Reading the interface between a minibinder and a Trichoderma NIPSNAP domain protein

The target is a NIPSNAP domain-containing protein from the fungus Trichoderma, and the sequence used here may cover just one domain of it.

Target sequence: MKFQTLAPVLSSTVAIFTHAATAQKTICAGTTGEWFSMAVYPQIHNATYDSTFDMGYYSQQQMPWIYSLFKPFGMTGYTITTLGLDAPYSTLTLMYFPTAEQFEEALAAHGDEIFARVPLFSSEYPPHYIGQVYNITV

Starting minibinder, 65 residues: MPEREIDVTVELDGEERTFTVRFQRPNEWLIPITVPGLGDYDLEQQILILLAVDAAIAAAEAADQ

This is the structural model for those sequences.
Amino acid sequence: MKFQTLAPVLSSTVAIFTHAATAQKTICAGTTGEWFSMAVYPQIHNATYDSTFDMGYYSQQQMPWIYSLFKPFGMTGYTITTLGLDAPYSTLTLMYFPTAEQFEEALAAHGDEIFARVPLFSSEYPPHYIGQVYNITV
Amino acid sequence: MPEREIDVTVELDGEERTFTVRFQRPNEWLIPITVPGLGDYDLEQQILILLAVDAAIAAAEAADQ
């Protein structure tokens, strides 16, 4: 069932991810209490436009470089997840920090140069999320 | 932009879970979100949850237009 997961739930859907997602864990990832930053890179394929994403450059050059810049600010790890060719995003990246302030400081120090490099590997700029990994049952 | 609240339902290991997610959009590039209980799940499940959250937020914002 593509987009029909349950009839009574109108405000959300699980079906948008009918495609396989493969998490590639490079370094220890998010534990309870850590903050994450998530970037999702749009994938657009229609009659007049095809978005592009260079996973080789991203995984081998961009993200290791970002990690080297952010590690002094406390970045604990990241993951890169590849989505299917029919997905609305080609790539999802999570980066982890112990506090939101450490991420904000890292971004203030290096964000402009990191963002300037996006065209080297992606035709699309990613929306970006920030949140905290926490438990209800503390 | 004021904080909004949406329900996001995700199927995890054959069970449905509903998360009451809060989010704001202070600018085009950054979306602060709160996903209650996210840390109760392993990484692969967290990724599935966050992808569903992204889809739900996109749908909610599209409906506003």

The site combines a beta strand, a hydrophobic surface and a loop near the target's C-terminus. In the starting design, the binder's third strand pairs with the backbone of target H128 and I130. The binder loop that follows runs along target Y134, N135 and I136, and the binder helix covers target F17, F36, M38, L83 and L92.

All structures and outcomes here are computed predictions, and none is measured in a laboratory. Each mutant is made from the best design so far, called the reference, and compared with it. Mutations always refer to the binder.

Q: What does V35Y do in the loop after the third strand?

A: Computed binding goes down. V35 only grazes target Y134, and with tyrosine there the binder cannot be placed reliably. The ring may be too bulky for the loop, but no contacts are available to confirm this. Valine stays.

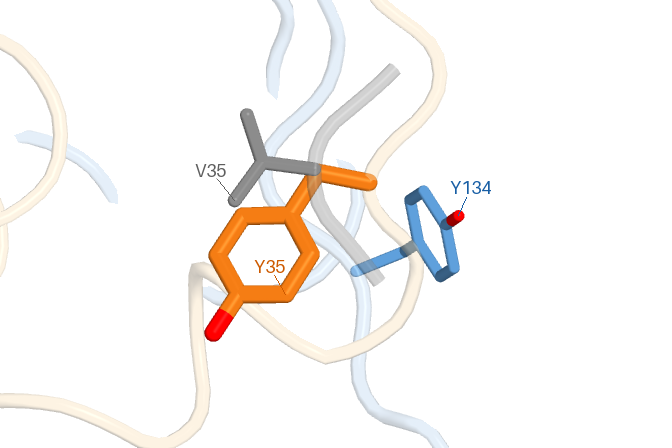
V35Y is overlaid on the reference pose near target Y134, with the old side chain in gray, the new one in orange and the target in blue. Only one of the repeated predictions is pictured each time, with dashes for its possible hydrogen bonds; the text counts only contacts that most of the models share.

Q: How does T34D, in the third strand, fare?

A: Predicted affinity rises sharply. Threonine rests against target Y134, while aspartate keeps that contact and adds a hydrogen bond, for which its carboxylate is a good acceptor. The binder also repositions, and its D40 gains hydrogen bonds to target T137 and the backbone of I136. Better anchoring along this target loop probably explains the gain. This mutant becomes the reference.

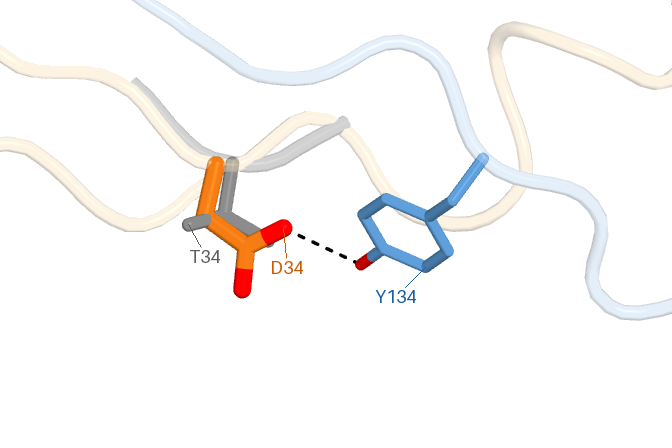
T34D is shown beside target Y134.

Q: What comes of P32K+D54A, in the third strand and the helix?

A: The pair scores above the reference and is carried forward. K32 retains proline's contact with target I130 and also reaches W35. A54 gives up aspartate's side-chain hydrogen bonds to target Y89 and Y129, but still lies against Y129 and bonds to it through the backbone. Binder L50 now meets target L94, and binder I57 meets Y129. A smaller residue may let the helix settle closer, although neither mutation can be credited alone.

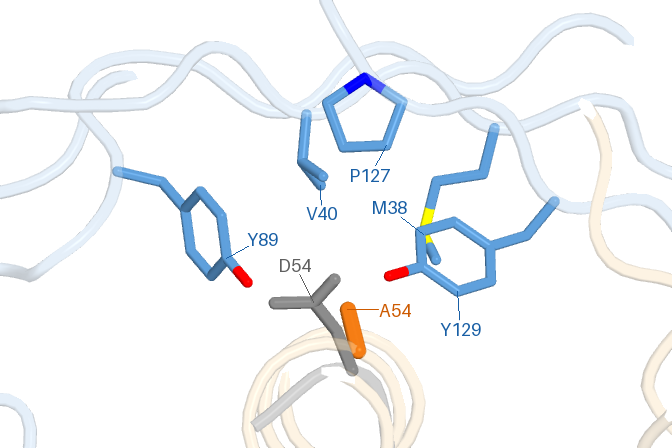
D54A is shown with target M38, V40, Y89, P127 and Y129.

Q: What is the effect of G39H+A55Q, in the loop and the helix?

A: It is computed to be highly unfavorable and is set aside. Both new side chains find partners, H39 at target V133, Y134 and I136, and Q55 at target P88 and Y89. However, the binder moves, its residues 38 and 39 lose their backbone-to-backbone bonds with target Y134, and its D40 leaves target N135. The loop may need a shape that glycine adopts easily, though Q55 could share the blame.

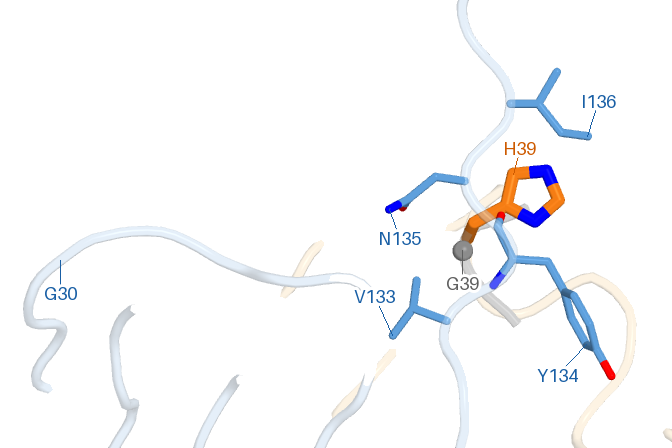
G39H appears among target G30, V133, Y134, N135 and I136.

Q: What happens with P26L, in the second strand?

A: It is predicted to boost binding and joins the reference. Proline has no lasting contact with the target, and leucine only brushes target I130 as the binder changes position. So light a contact hardly explains the gain. Replacing proline may let the strand take a more suitable shape.

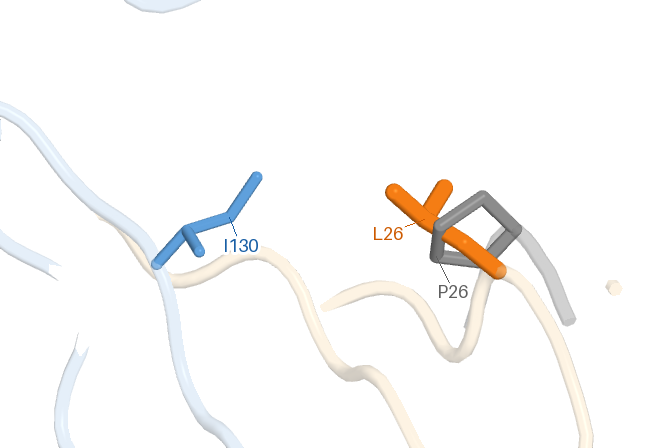
P26L is shown near target I130, with the earlier binder overlaid on the mutant's pose.

Q: How does E11S, in the first strand, compare with the reference?

A: It scores about level and is not kept. Glutamate has no regular partner on the target, whereas serine touches target Q4 and hydrogen bonds to it. An extra hydrogen bond need not help, perhaps because these polar groups bond just as well to water.

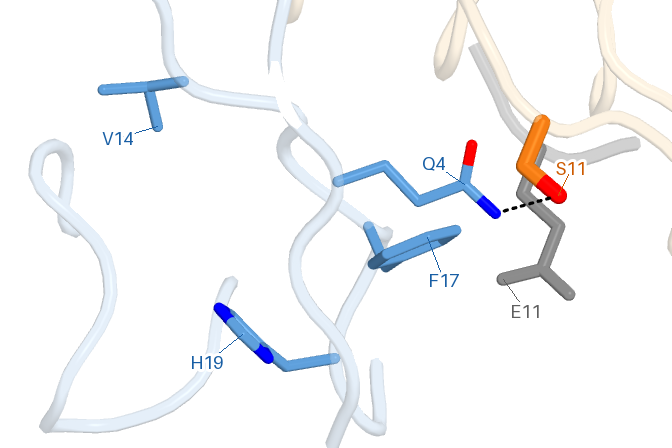
E11S is drawn with target Q4, V14, F17 and H19.

Q: What does L48H+L50Y do in the helix?

A: Computed binding goes down steeply, so both leucines stay. H48 loses leucine's contact with target T18. Y50 meets the same target residues as L50, namely F36, M38 and L94, but the binder is displaced and its A54 loses the backbone hydrogen bond to target Y129. A larger ring with a polar hydroxyl may fit this greasy patch poorly, but this mutant cannot separate the two mutations.

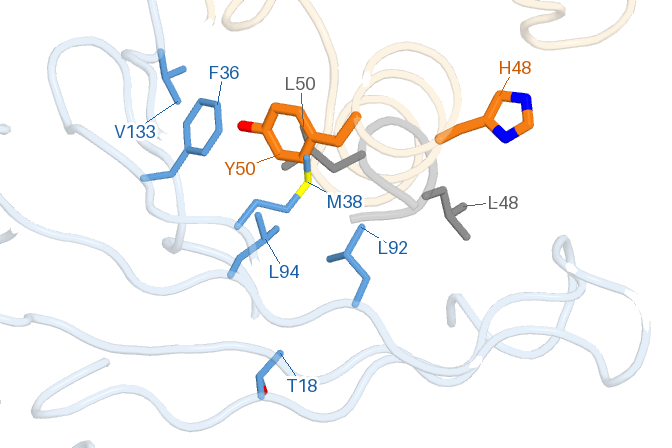
L48H+L50Y is shown with target T18, F36, M38, L92, L94 and V133.

Q: What follows from D40P, in the loop before the helix?

A: Predicted affinity falls a long way. Aspartate hydrogen bonds to target N135 and T137 and to the backbone of I136 and T137. Proline still touches N135 but makes none of these bonds. As the binder moves, its G39 and A54 also lose backbone bonds to target N135 and Y129, respectively. The missing carboxylate and proline's rigidity could both contribute, and D40 is retained.

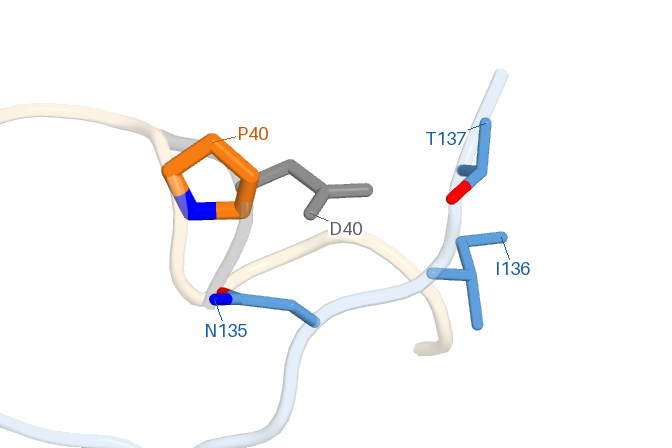
D40P is shown alongside target N135, I136 and T137.

Q: How does D7E+V35P, in the first strand and the loop after the third, turn out?

A: It scores far below the reference and is dropped. D7 lightly touches target S12 and T13, as V35 does target Y134, and the mutant gives no dependable binding arrangement to compare. Together with V35Y, this suggests that valine supports the loop's shape, although D7E is not excluded here.

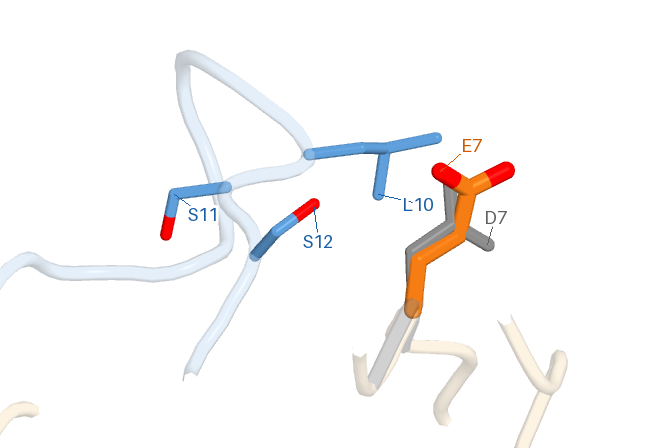
D7E is overlaid on the reference pose near target L10, S11 and S12.

Q: What does I33A do in the third strand?

A: It is predicted to diminish binding greatly. Isoleucine fits against the rings of target F36 and Y129 while its backbone pairs with I130. Alanine preserves the pairing but reaches neither ring, and the binder shifts. Strand pairing alone seems insufficient without the hydrophobic side chain, so I33 stays.

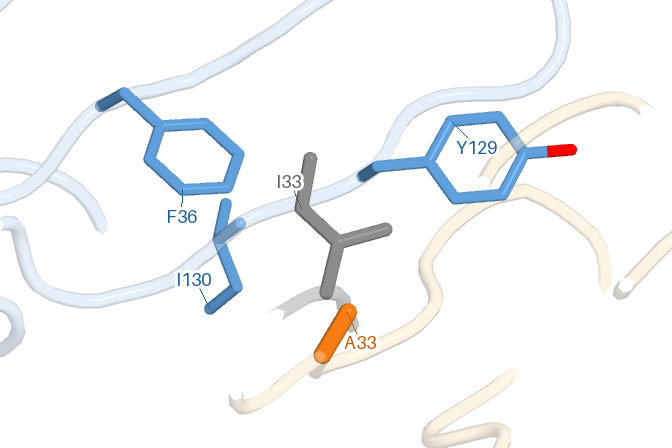
I33A is drawn with target F36, Y129 and I130.

Q: What about A55I, in the helix?

A: Computed binding is essentially unchanged. Alanine skims target Y89, while isoleucine leans on neighboring P88. Extra hydrophobic contact at this edge of the site appears to add little, and the reference keeps alanine.

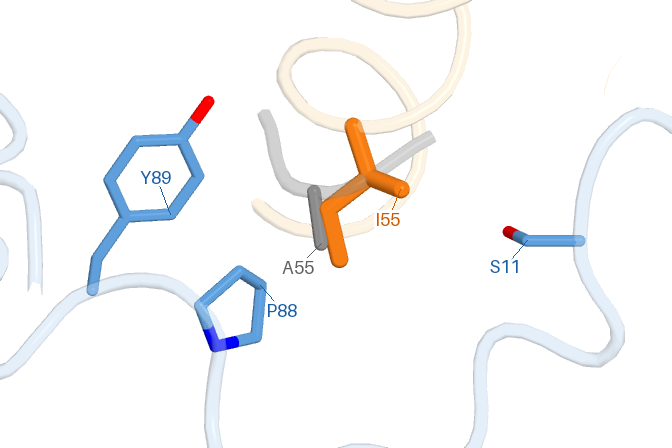
A55I appears with target S11, P88 and Y89.

Q: How does D40L, in the loop, fare?

A: It is computed to be unfavorable and is not adopted. Leucine stays against target N135 but cannot form aspartate's hydrogen bonds to N135, I136 and T137. The binder moves, its G39 loses the bond to N135, and its L43 leaves target A29. Since proline and leucine both lose ground, the polar bonds are probably what this position contributes.

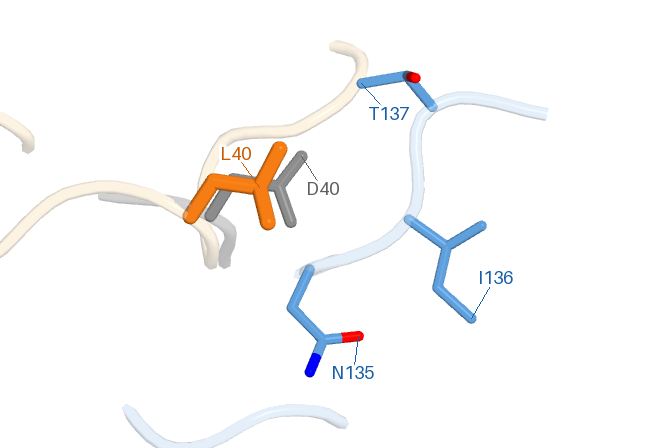
D40L is shown next to target N135, I136 and T137.

Q: What is the effect of E11T, in the first strand?

A: Predicted affinity holds roughly steady. Neither glutamate nor threonine engages the target consistently. As with serine, the position seems to matter little to the interface, and E11 remains.

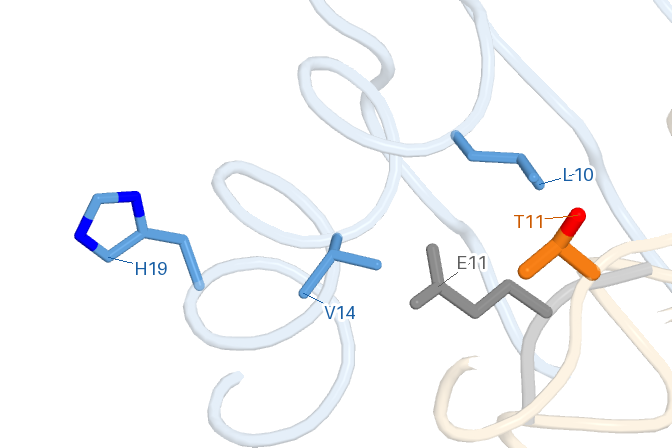
E11T is drawn with target L10, V14 and H19.

Q: What comes of L48H+A55Y, both in the helix?

A: The pair scores about the same as the reference and is not carried forward. H48 has only a faint version of leucine's contact with target T18, while Y55 spreads over target I16, P88 and Y89, well beyond alanine's reach. The tolerance of H48 here points to L50Y as the likelier cause of the loss in L48H+L50Y, unless Y55 is offsetting a cost.

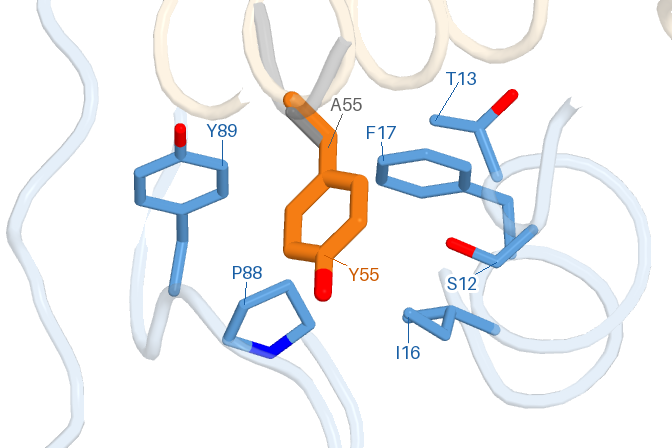
A55Y is shown among target S12, T13, I16, F17, P88 and Y89.

Q: What does E16L do in the second strand?

A: It is computed to be about neutral. Neither side chain stays in touch with the target, so exchanging a charge for a hydrophobic group has no evident partner to affect. The reference stands.

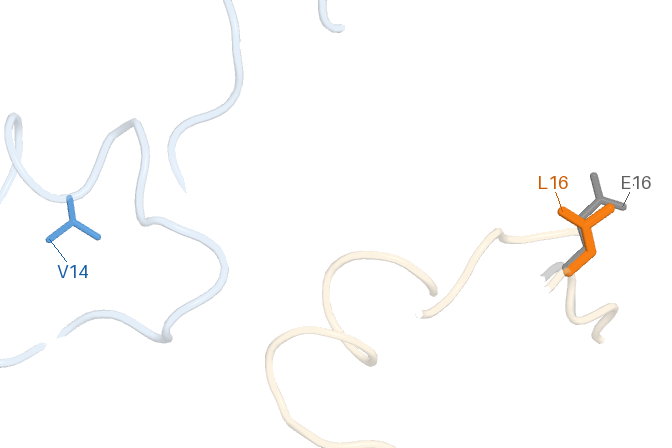
E16L is shown with target V14.

Q: How does G37V+A63H, in the loop and near the end of the helix, compare?

A: Predicted affinity falls sharply, and the pair is discarded. G37 lies lightly along target Y134, N135 and I136. Valine presses on I136, but the binder is repositioned and both its G39 and D40 lose hydrogen bonds to target N135. Position 63 has no persistent target contact before or after. Distortion of the loop by valine is the more plausible cause, though it is not tested alone.

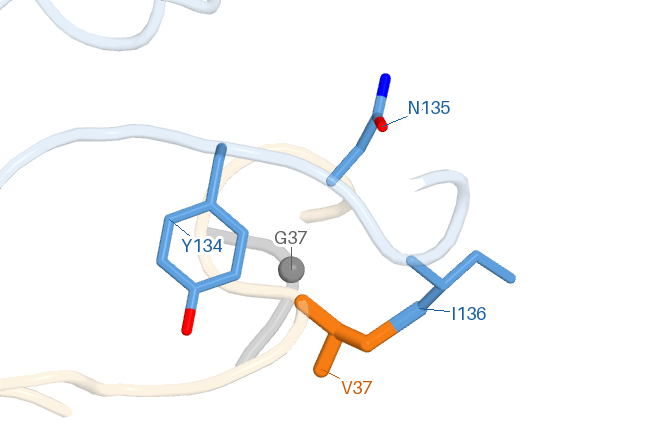
G37V appears beside target Y134, N135 and I136.

Q: What happens with D7E+L30I, in the first and third strands?

A: Computed binding hardly moves, and neither mutation is kept. E7 loses aspartate's slight contact with target S12 and T13. I30 holds on to target I130 but not H128, and binder W29 trades side-chain contacts with target L107 and H128 for one with Y125. This end of the interface seems adaptable. The result also makes V35P the stronger suspect in D7E+V35P.

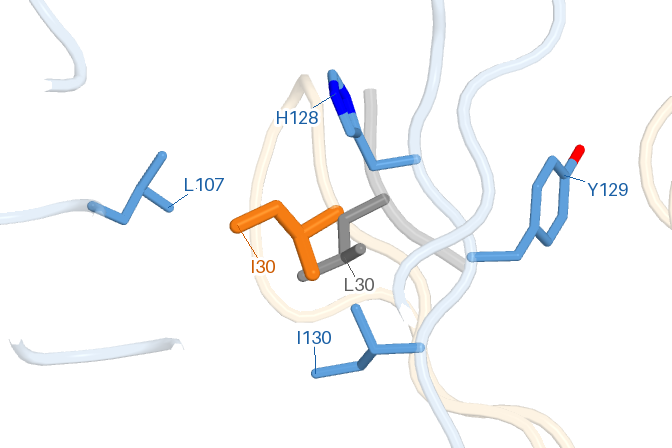
L30I is drawn with target L107, H128, Y129 and I130.

Q: What is the result of A54K, in the helix?

A: It is predicted to diminish binding severely. Alanine sits against target Y129 and bonds to it through the backbone. Lysine touches and hydrogen bonds to both Y89 and Y129, much as the starting aspartate does, but the binder shifts, pulling its L43 off target A29 and its I57 off Y129. Close seating of the helix appears to be worth more than those bonds, and A54 stays.

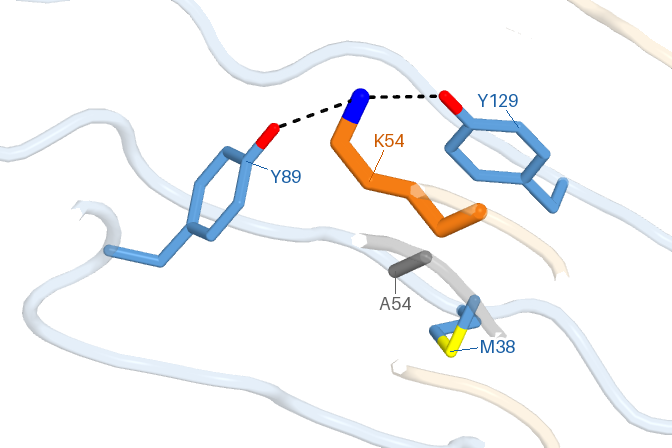
A54K is shown with target M38, Y89 and Y129.

Q: How does I33F, in the third strand, turn out?

A: It scores far below the reference and is rejected. Phenylalanine keeps isoleucine's contacts with target F36, Y129 and I130 and adds M38, while binder L30 gains Y129. Yet the binder moves, its W29 loses side-chain contact with target L107 and H128, and its A54 loses the bond to Y129. With alanine apparently too small and phenylalanine too large, this position seems to select for size and shape.

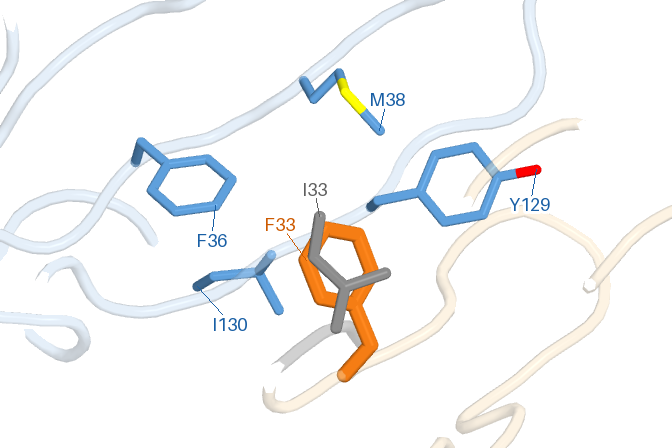
I33F appears with target F36, M38, Y129 and I130.

The best design overall carries P26L+P32K+T34D+D54A. It scores far above the starting design, and its interface is predicted with confidence.

Final sequence: MPEREIDVTVELDGEERTFTVRFQRLNEWLIKIDVPGLGDYDLEQQILILLAVAAAIAAAEAADQ

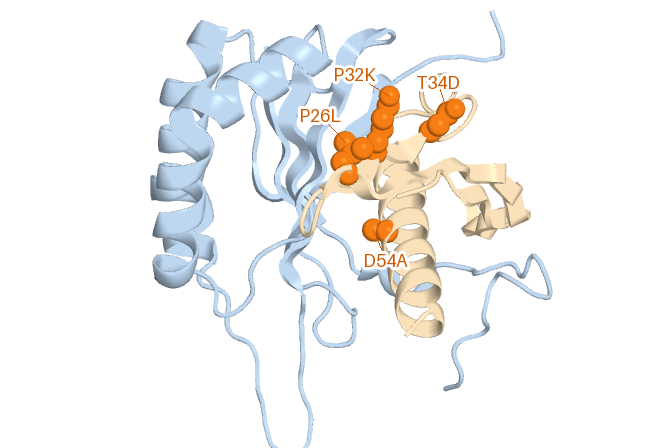
The whole final complex is shown with the target in pale blue, the binder in pale orange and the side chains that differ from the start as orange spheres.

Against this target, the predictions favor a binder that pairs its backbone with target H128 and I130 through positions 29, 31 and 33. Position 33 does best with a medium-sized hydrophobic side chain, isoleucine, against target F36 and Y129, and both alanine and phenylalanine are strongly disfavored. Leucine is preferred to proline at binder position 26, while K32 is supported only in combination with A54.

Along target Y134 to T137, the predictions favor hydrogen bonding, with aspartates at binder positions 34 and 40 and no nonpolar replacement at 40. Binder V35, G37 and G39 are best left in place, probably for the sake of loop shape, although the evidence for the glycines comes from double mutants.

On the helix, the favored design sets L50 and L51 against the target's hydrophobic surface and a small alanine at 54 against target Y129. Lysine at 54, and probably tyrosine at 50, should be avoided. Binder positions 7, 11, 16, 30, 48 and 55 tolerate some change without a predicted gain. Added contacts are generally disfavored when they come at the expense of the loop's hydrogen bonds or the seating of the helix.